# Nanobody side chains at the surface of RidA

The target is the enamine deaminase RidA from Chloroflexota.

Target sequence: MELEHINPVNICPAPGYSHVVKAGNTVYIAGQVGRKPDGSLAGLDVESQTDQIFKNLIAALESVGGGLENLVKTMVYVTDATHLAGFKKVRDKYLTGNLPAQTGVIVKLGTPEFKIEIEAIAFIP

Starting nanobody, numbered sequentially: QVQLVESGGGLVQPGRSLRLSCAASGYDISKRYAAWYRQAPGKQRELVASIWFDGDIDYADSVKGRFTISRDNGKNTVYLQMNSLKPEDTAVYYCNVASGRYWGQGTQVTVSS

Predicted structure:
């Protein structure tokens, strides 16, 4: 089994971990937040943050030759239940067809401005 | 497999224009991330311009208003139109597609005063 550790050029740098680890056909994607590649927040609202998260997930998947169709599992962390509607609105623009398994929970995140974080697992046959 | 061929670099005087091209083969650039990066001697490689899968475009502050990124899906080619060139724009320019997965070999741009 070959391990590849990848930090896509268009995701904000991750000192101390890898954004993407590909283990054979299985891809582990570190939790993505609403940060642009330069580290700035895409917006204060959950919809803007979720949109940027999906851009980051697409970048992570592209870096290993995949796309959103390869997602098999997402773990969705929101800081308040009131963010779920905005998350779902944006998610439904990006995820169509055969949808990944999903876990959603309400938690605190490391920075107060983050309203949502999404980590993911993909499979690329 | 995937090849990226940059062209259009060269030596120019300040204030002039150049158009860089990156022709992709073996990879369809439509609805994919594509970008131009540059690296001057002794400096880190930096983003110049990017175009995202949804058409969103970002520019480095230093080139905003002077450079324009575009793509032609019919030719599978990404462009960088560089106007009002300055000596500070001197660098090797690299085409990147697929979020860092594929890189060209680079084309030299030299702006000499």
């Amino acid at each position: 089994m070959e391990l590849e550790h990848i930090n896509p050029v268009n995701i904000c740098p991750a000192p101390g971990y890898s954004h993407v680890v590909k283990a054979g056909n299985t891809v582990y994607i570190a939790g993505q937040v609403g940060r642009k590649p330069d580290g700035s927040l895409a917006g204060l609202d959950v919809e803007s943050q979720t949109d940027q998260i999906f851009k980051n997930l697409i970048a992570a998947l592209e870096s290993v030759g995949g796309g959103l169709e390869n997602l098999v599992k997402t773990m969705v962390y929101v800081t308040d239940a009131t963010h779920l509607a905005g998350f779902k609105k944006v998610r439904d623009k990006y995820l169509t067809g055969n949808l990944p398994a999903q876990t959603g929970v309400i938690v605190k995140l490391g920075t107060p401005e983050f309203k949502i974080e999404i980590e993911a697992i993909a499979f690329i046959p | 497999q995937v090849q990226l061929v940059e062209s259009g670099g060269g030596l120019v005087q300040p204030g002039r224009s150049l158009r860089l091209s990156c022709a992709a083969s073996g990879y369809d650039i439509s609805k994919r991330y594509a970008a131009w990066y540059r690296q001057a001697p002794g400096k880190q490689r930096e983003l110049v311009a990017s175009i995202w899968f949804d058409g969103d475009i970002d520019y480095a502050d230093s080139v905003k208003g002077r450079f324009t990124i575009s793509r032609d899906n019919g030719k599978n080619t990404v462009y960088l139109q560089m106007n009002s060139l300055k000596p500070e724009d001197t660098a090797v320019y690299y085409c990147n597609v697929a979020s860092g997965r594929y890189w060209g070999q680079g084309t030299q741009v030299t702006v000499s005063s």

None of these binders has been made or tested; all structures and binding effects are computed predictions.

## CDR3 and CDR2 against the target's helices

The first trial assesses S99→T in CDR3, and the binder is predicted to underperform the starting design by a wide margin. S99 hydrogen-bonds to the target's N10 and E62 and rests against A59, whereas the variant has no reliable bound structure. Threonine keeps the hydroxyl, so its added methyl group may be too much for the space.

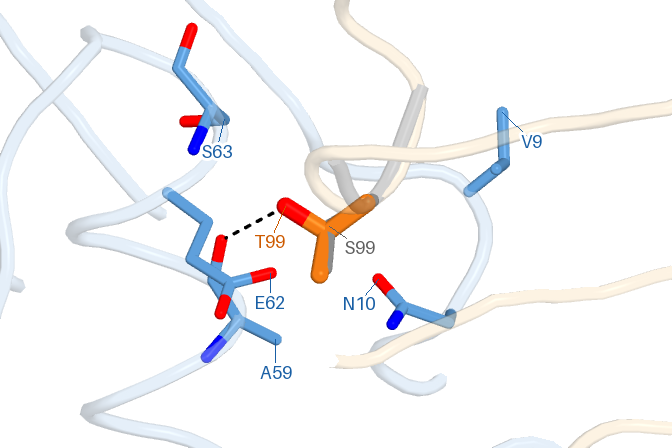
S99→T beside target V9, N10, A59, E62 and S63, with the old side chain gray, the new one orange and target residues blue. The close-ups each come from a single predicted structure, whose polar contacts are dashed; a bond that most other predictions lack is treated as absent in the text.

Modelled with the target, the F53→L variant is seemingly a weaker binder. The CDR2 phenylalanine lies against the target's K55, I58 and Y94, while leucine reaches only I58. Binder D54 also ends up near the target's like-charged D51. A flat ring may cover this patch better than a branched chain.

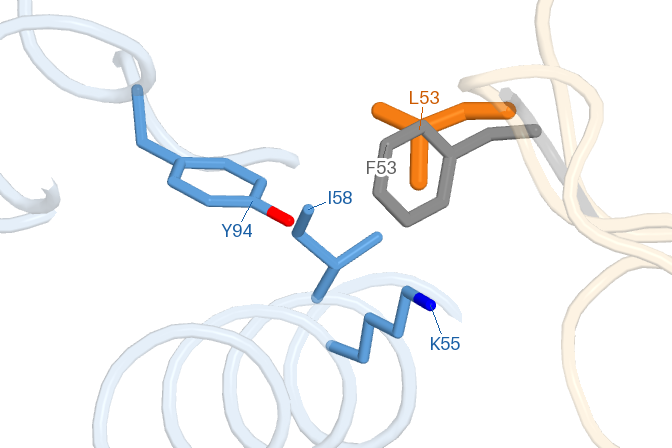
F53→L with target K55, I58 and Y94.

For F53→H, the prediction is better binding. Histidine keeps all three of phenylalanine's contacts, even as binder D54 again approaches target D51. A smaller, more polar ring may suit the charged K55 and the hydroxyl of Y94, although the contacts alone do not explain the gain. This variant becomes the working design.

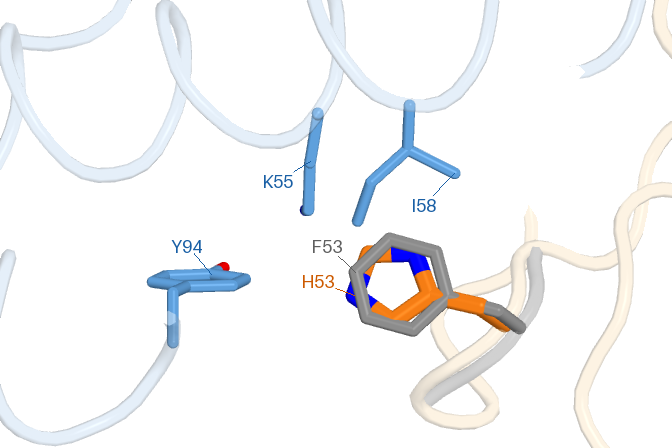
F53→H with target K55, I58 and Y94.

H53→I/N96→L is computed to reduce affinity. Isoleucine keeps target I58 but gives up K55 and Y94, while CDR3 position 96 only grazes target V9 with either side chain. The resemblance to leucine at 53 suggests that the missing ring matters, but the two swaps are not separated.

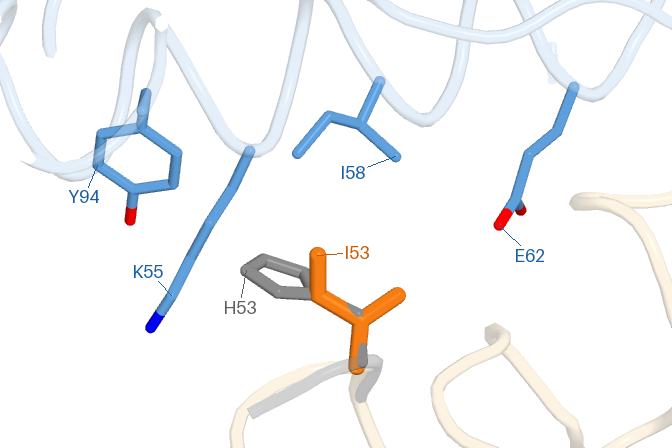
H53→I with target K55, I58, E62 and Y94.

## CDR3 between target V9 and E62

With S99→L, affinity is expected to fall sharply. In the working design, S99 adds a backbone-to-backbone hydrogen bond with target V9 to its contacts with N10, E62 and A59. The leucine variant yields no dependable pose, plausibly because the side chain is bulky and has no hydroxyl.

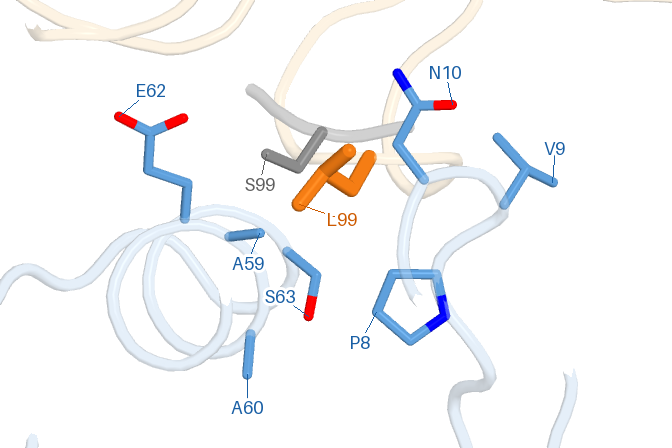
S99→L among target P8, V9, N10, A59, A60, E62 and S63.

The next trial assesses S99→T/G100→S, which is predicted to trail the working design badly. The complex cannot be placed with confidence, leaving neither the S99 hydrogen bonds nor the light touch of G100 on target V9 established. Threonine alone did similar damage earlier, so little can be concluded about serine at 100.

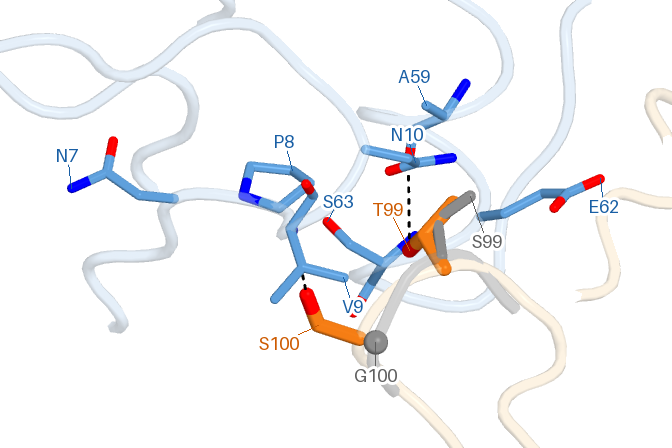
S99→T/G100→S near target V9, N10, A59 and E62.

The modelled S99→K/R101→V variant appears to be a much weaker binder, again without a trustworthy pose. Besides replacing the serine, it removes an arginine that hydrogen-bonds to the backbone of target S63 and lies along S63, V64 and G65. Lysine could in principle pair with target E62, but it may be too long for this site. Either swap could account for the loss.

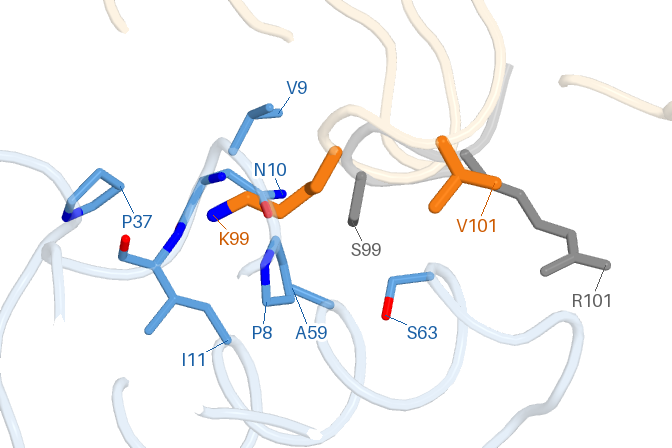
S99→K/R101→V laid onto the earlier design's pose, near target V9, N10, A59 and S63.

A98→G is predicted to improve binding. Alanine presses against target E62, whereas glycine only brushes E62 and S63, so added contact is not the explanation. Removing the methyl group may relieve crowding or let the backbone bend more easily beside S99. Glycine joins H53 in the working design.

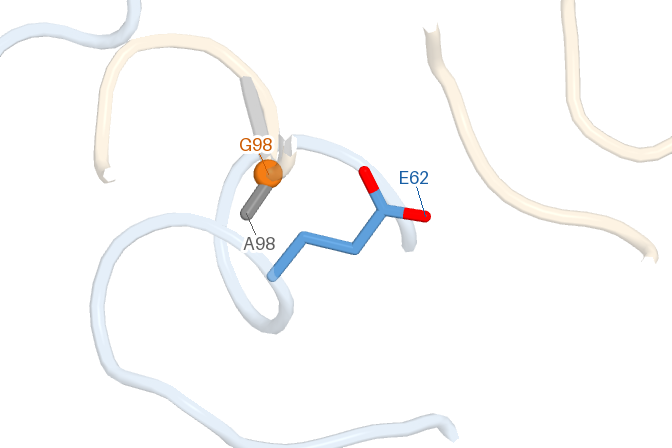
A98→G beside target E62.

## The three loops around target N10 and E62

R32→H/W52→E is computed to be strongly affinity-reducing. In CDR1, histidine turns a marginal contact with target E62 into packing and a hydrogen bond. In CDR2, glutamate hydrogen-bonds to target N10 but gives up tryptophan's broad contact with N10, P37 and K55. Binder H53 also leaves target Y94, while binder Y33 and R101 gain contacts. The lost tryptophan surface is a plausible cause, though neither swap is tried alone.

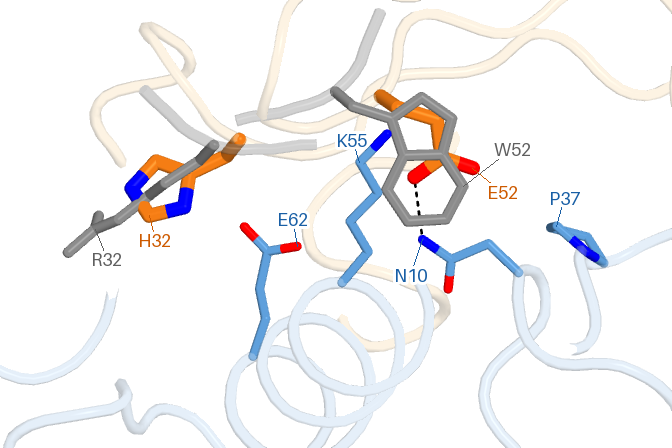
R32→H/W52→E with target N10, P37, K55 and E62.

With Y27→R, affinity is expected to drop steeply. The CDR1 tyrosine scarcely reaches target E62, and arginine finds no lasting partner despite its complementary charge. Binder Y33 loses its backbone hydrogen bond to E62, and framework W103 loses contact with target V9. These indirect effects suggest that Y27 helps hold the loop in shape.

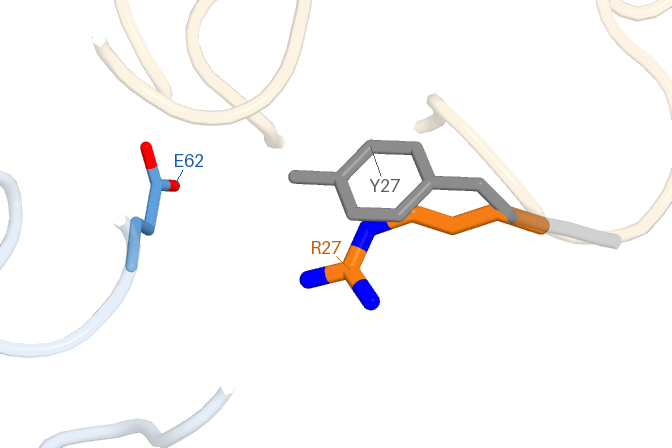
Y27→R near target E62.

Assessed next, G100→D is predicted to fall far short of the working design. Aspartate makes more contact than glycine, meeting target P8 and V9 and hydrogen-bonding to the V9 backbone. New polar contacts appear elsewhere too, including a salt bridge from binder D58 to target K36. However, binder Y33 loses its bond to E62, H53 leaves I58 and S99 leaves A59. The added side chain may shift the nanobody away from that target helix.

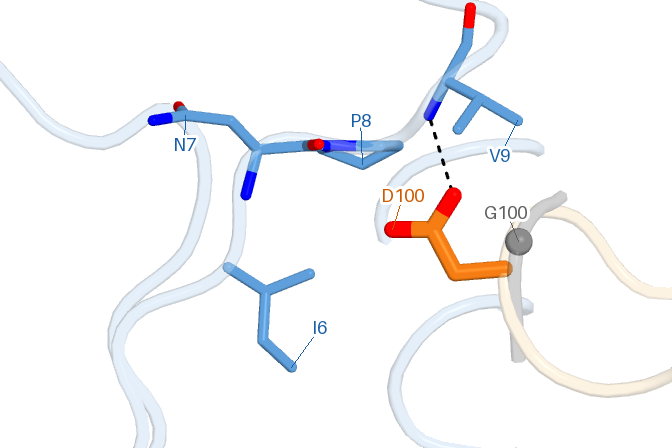
G100→D beside target I6, N7, P8 and V9.

## CDR2 near target K55 and the base of CDR3

The modelled D54→N/N96→V variant is seemingly a stronger binder. Asparagine gives up a salt bridge to target K55 and makes no stable contact, but it ends the like-charge encounter with target D51. Valine, like the asparagine it replaces, only skims target V9. Binder S99 regains its backbone bond to V9, while H53 loses contact with target Y94. Relief of repulsion or a better-seated CDR3 could explain the gain, and both swaps enter the working design.

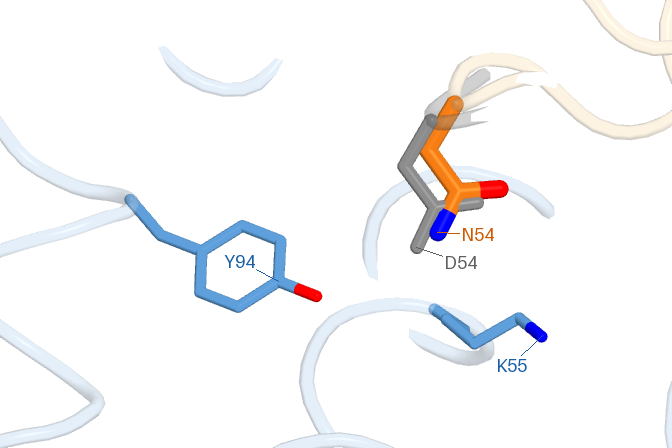
D54→N with target K55 and Y94.

V96→D means worse predicted binding. The faint contact with target V9 persists, but binder S99 loses its backbone bond to that residue. Binder D56 moves near the like-charged target D51, and added packing on Y94 and K55 apparently does not compensate. A charge at the base of CDR3 may unsettle the loop.

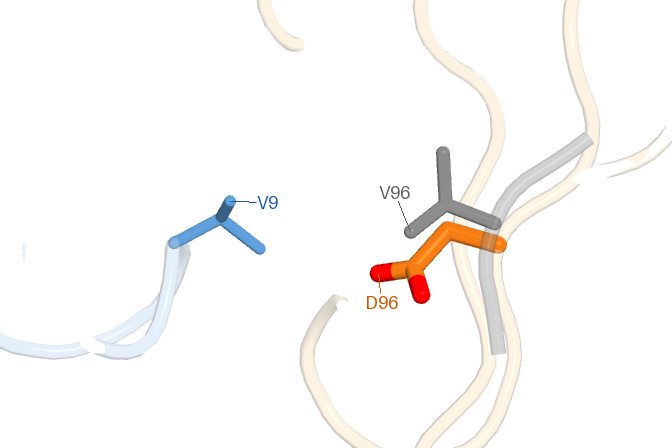
V96→D near target V9.

D56→Y is predicted to be a large affinity-reducing change. D56 forms the remaining salt bridge to target K55, and tyrosine holds no consistent contact in its place. With position 54 now neutral, this carboxylate appears hard to spare.

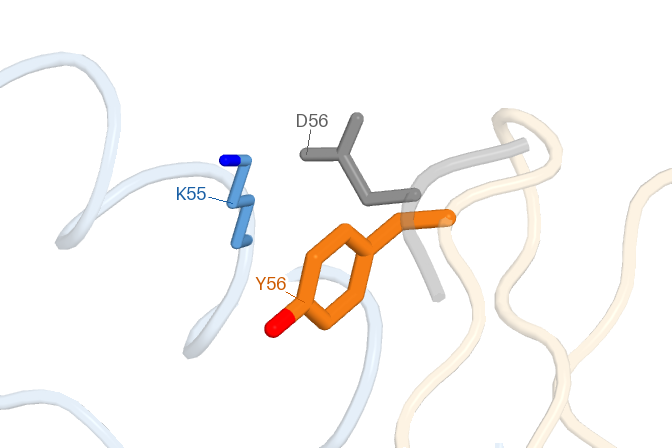
D56→Y near target K55.

## CDR3 along the target helix carrying E62 and S63

Under G98→A/R101→E, affinity is expected to decrease greatly. Alanine, like glycine here, is only in glancing contact with target E62 and S63. Glutamate loses arginine's hydrogen bond to the S63 backbone and its close fit along S63, V64 and G65, although binder S99 gains a bond to the target's A59 backbone. An acid is probably ill suited to a site near E62 and the carbonyls at a helix end. The swap at 98 also undoes an earlier gain, so both may contribute.

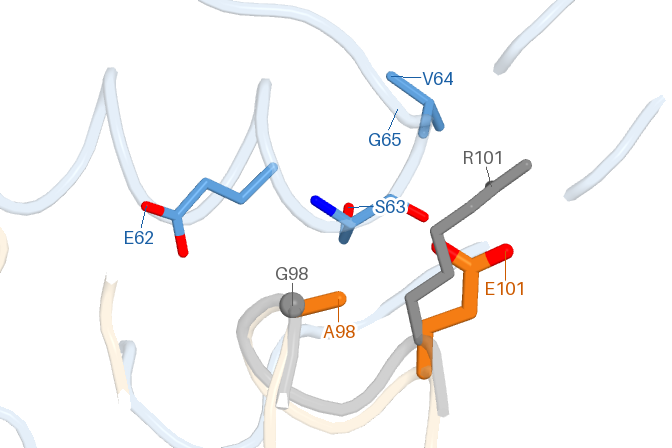
G98→A/R101→E with target E62, S63, V64 and G65.

The binder carrying V96→N/G100→R is computed to underperform the working design severely. Both original residues sit at the edge of target V9, and the variant has no credible bound pose. Asparagine at 96 was compatible with earlier complexes, which casts suspicion on the large side chain at 100 without isolating it.

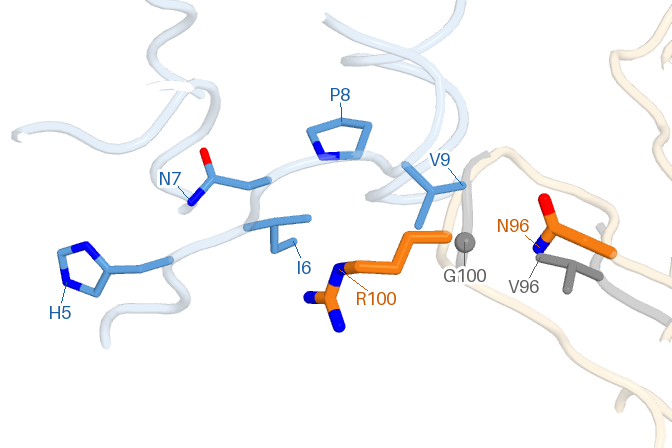
V96→N/G100→R near target H5, I6, N7, P8 and V9.

In the model, G98→Y appears to be a far weaker binder. Tyrosine lies against target E62, where glycine made little contact, and new hydrogen bonds link binder R32 to the target's G66 backbone and the S99 backbone to E62. These gains do not explain the result. With glycine also favored over alanine, the position seems to need room or backbone freedom.

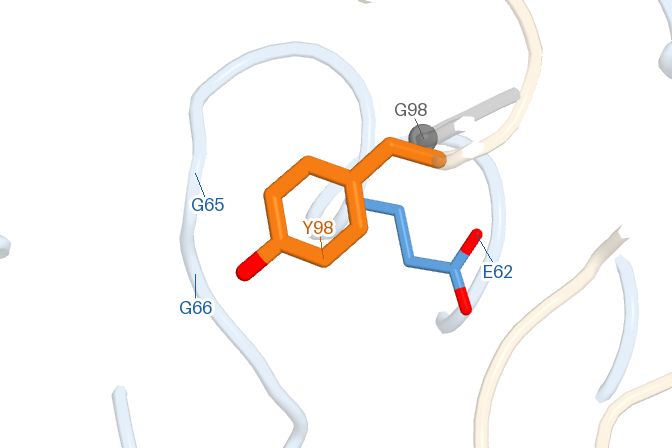
G98→Y with target E62, G65 and G66.

For S99→A, the predicted result is worse binding. Alanine keeps the backbone bond to target V9 and sits against A59 and S63, but cannot hydrogen-bond to N10 or E62. The penalty is milder than with threonine or leucine, suggesting that small size preserves the pose while the hydroxyl adds to predicted affinity.

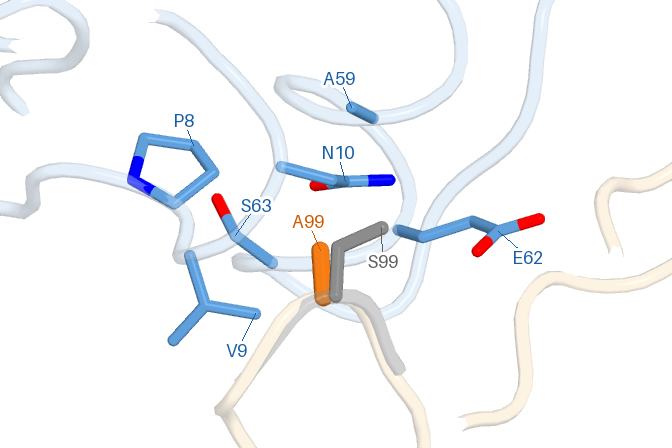
S99→A among target P8, V9, N10, A59, E62 and S63.

## What the target wants from a binder

The best design carries F53→H/D54→N/N96→V/A98→G. It is predicted to bind far better than the starting nanobody, and its interface is modelled with confidence.

Final sequence: QVQLVESGGGLVQPGRSLRLSCAASGYDISKRYAAWYRQAPGKQRELVASIWHNGDIDYADSVKGRFTISRDNGKNTVYLQMNSLKPEDTAVYYCVVGSGRYWGQGTQVTVSS

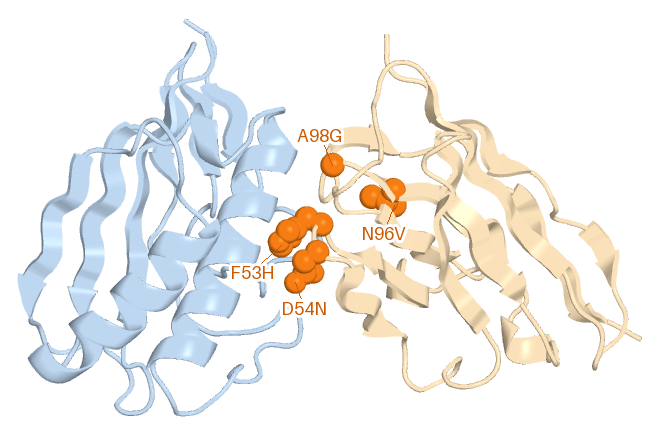
The final complex, with the target pale blue, the binder pale orange and side chains that differ from the start as orange spheres.

In CDR3, the predictions favor a small hydroxyl-bearing residue, serine, at 99 to link target V9, N10 and E62, with glycine on either side. They favor arginine at 101 along target S63 to G65 and an uncharged residue at 96, where valine serves.

In CDR2, they favor a ring at 53, preferably histidine, against target K55 and I58, and aspartate at 56 to pair with K55. The best design keeps the broad W52 ring across target N10, P37 and K55, and has a neutral residue at 54, near target D51. Binder Y33 and framework Y37 complete the contacts with target N10, E62 and V9, while Y27 seems to provide indirect support.

The predictions disfavor added bulk at 98 to 100, branched aliphatic chains at 53, arginine at 27, acids at 96 and 100 and, less certainly, acids at 52 and 101. Extra contacts are no guarantee of better predicted binding: on this surface, preserving the close fit of CDR3 appears to matter more.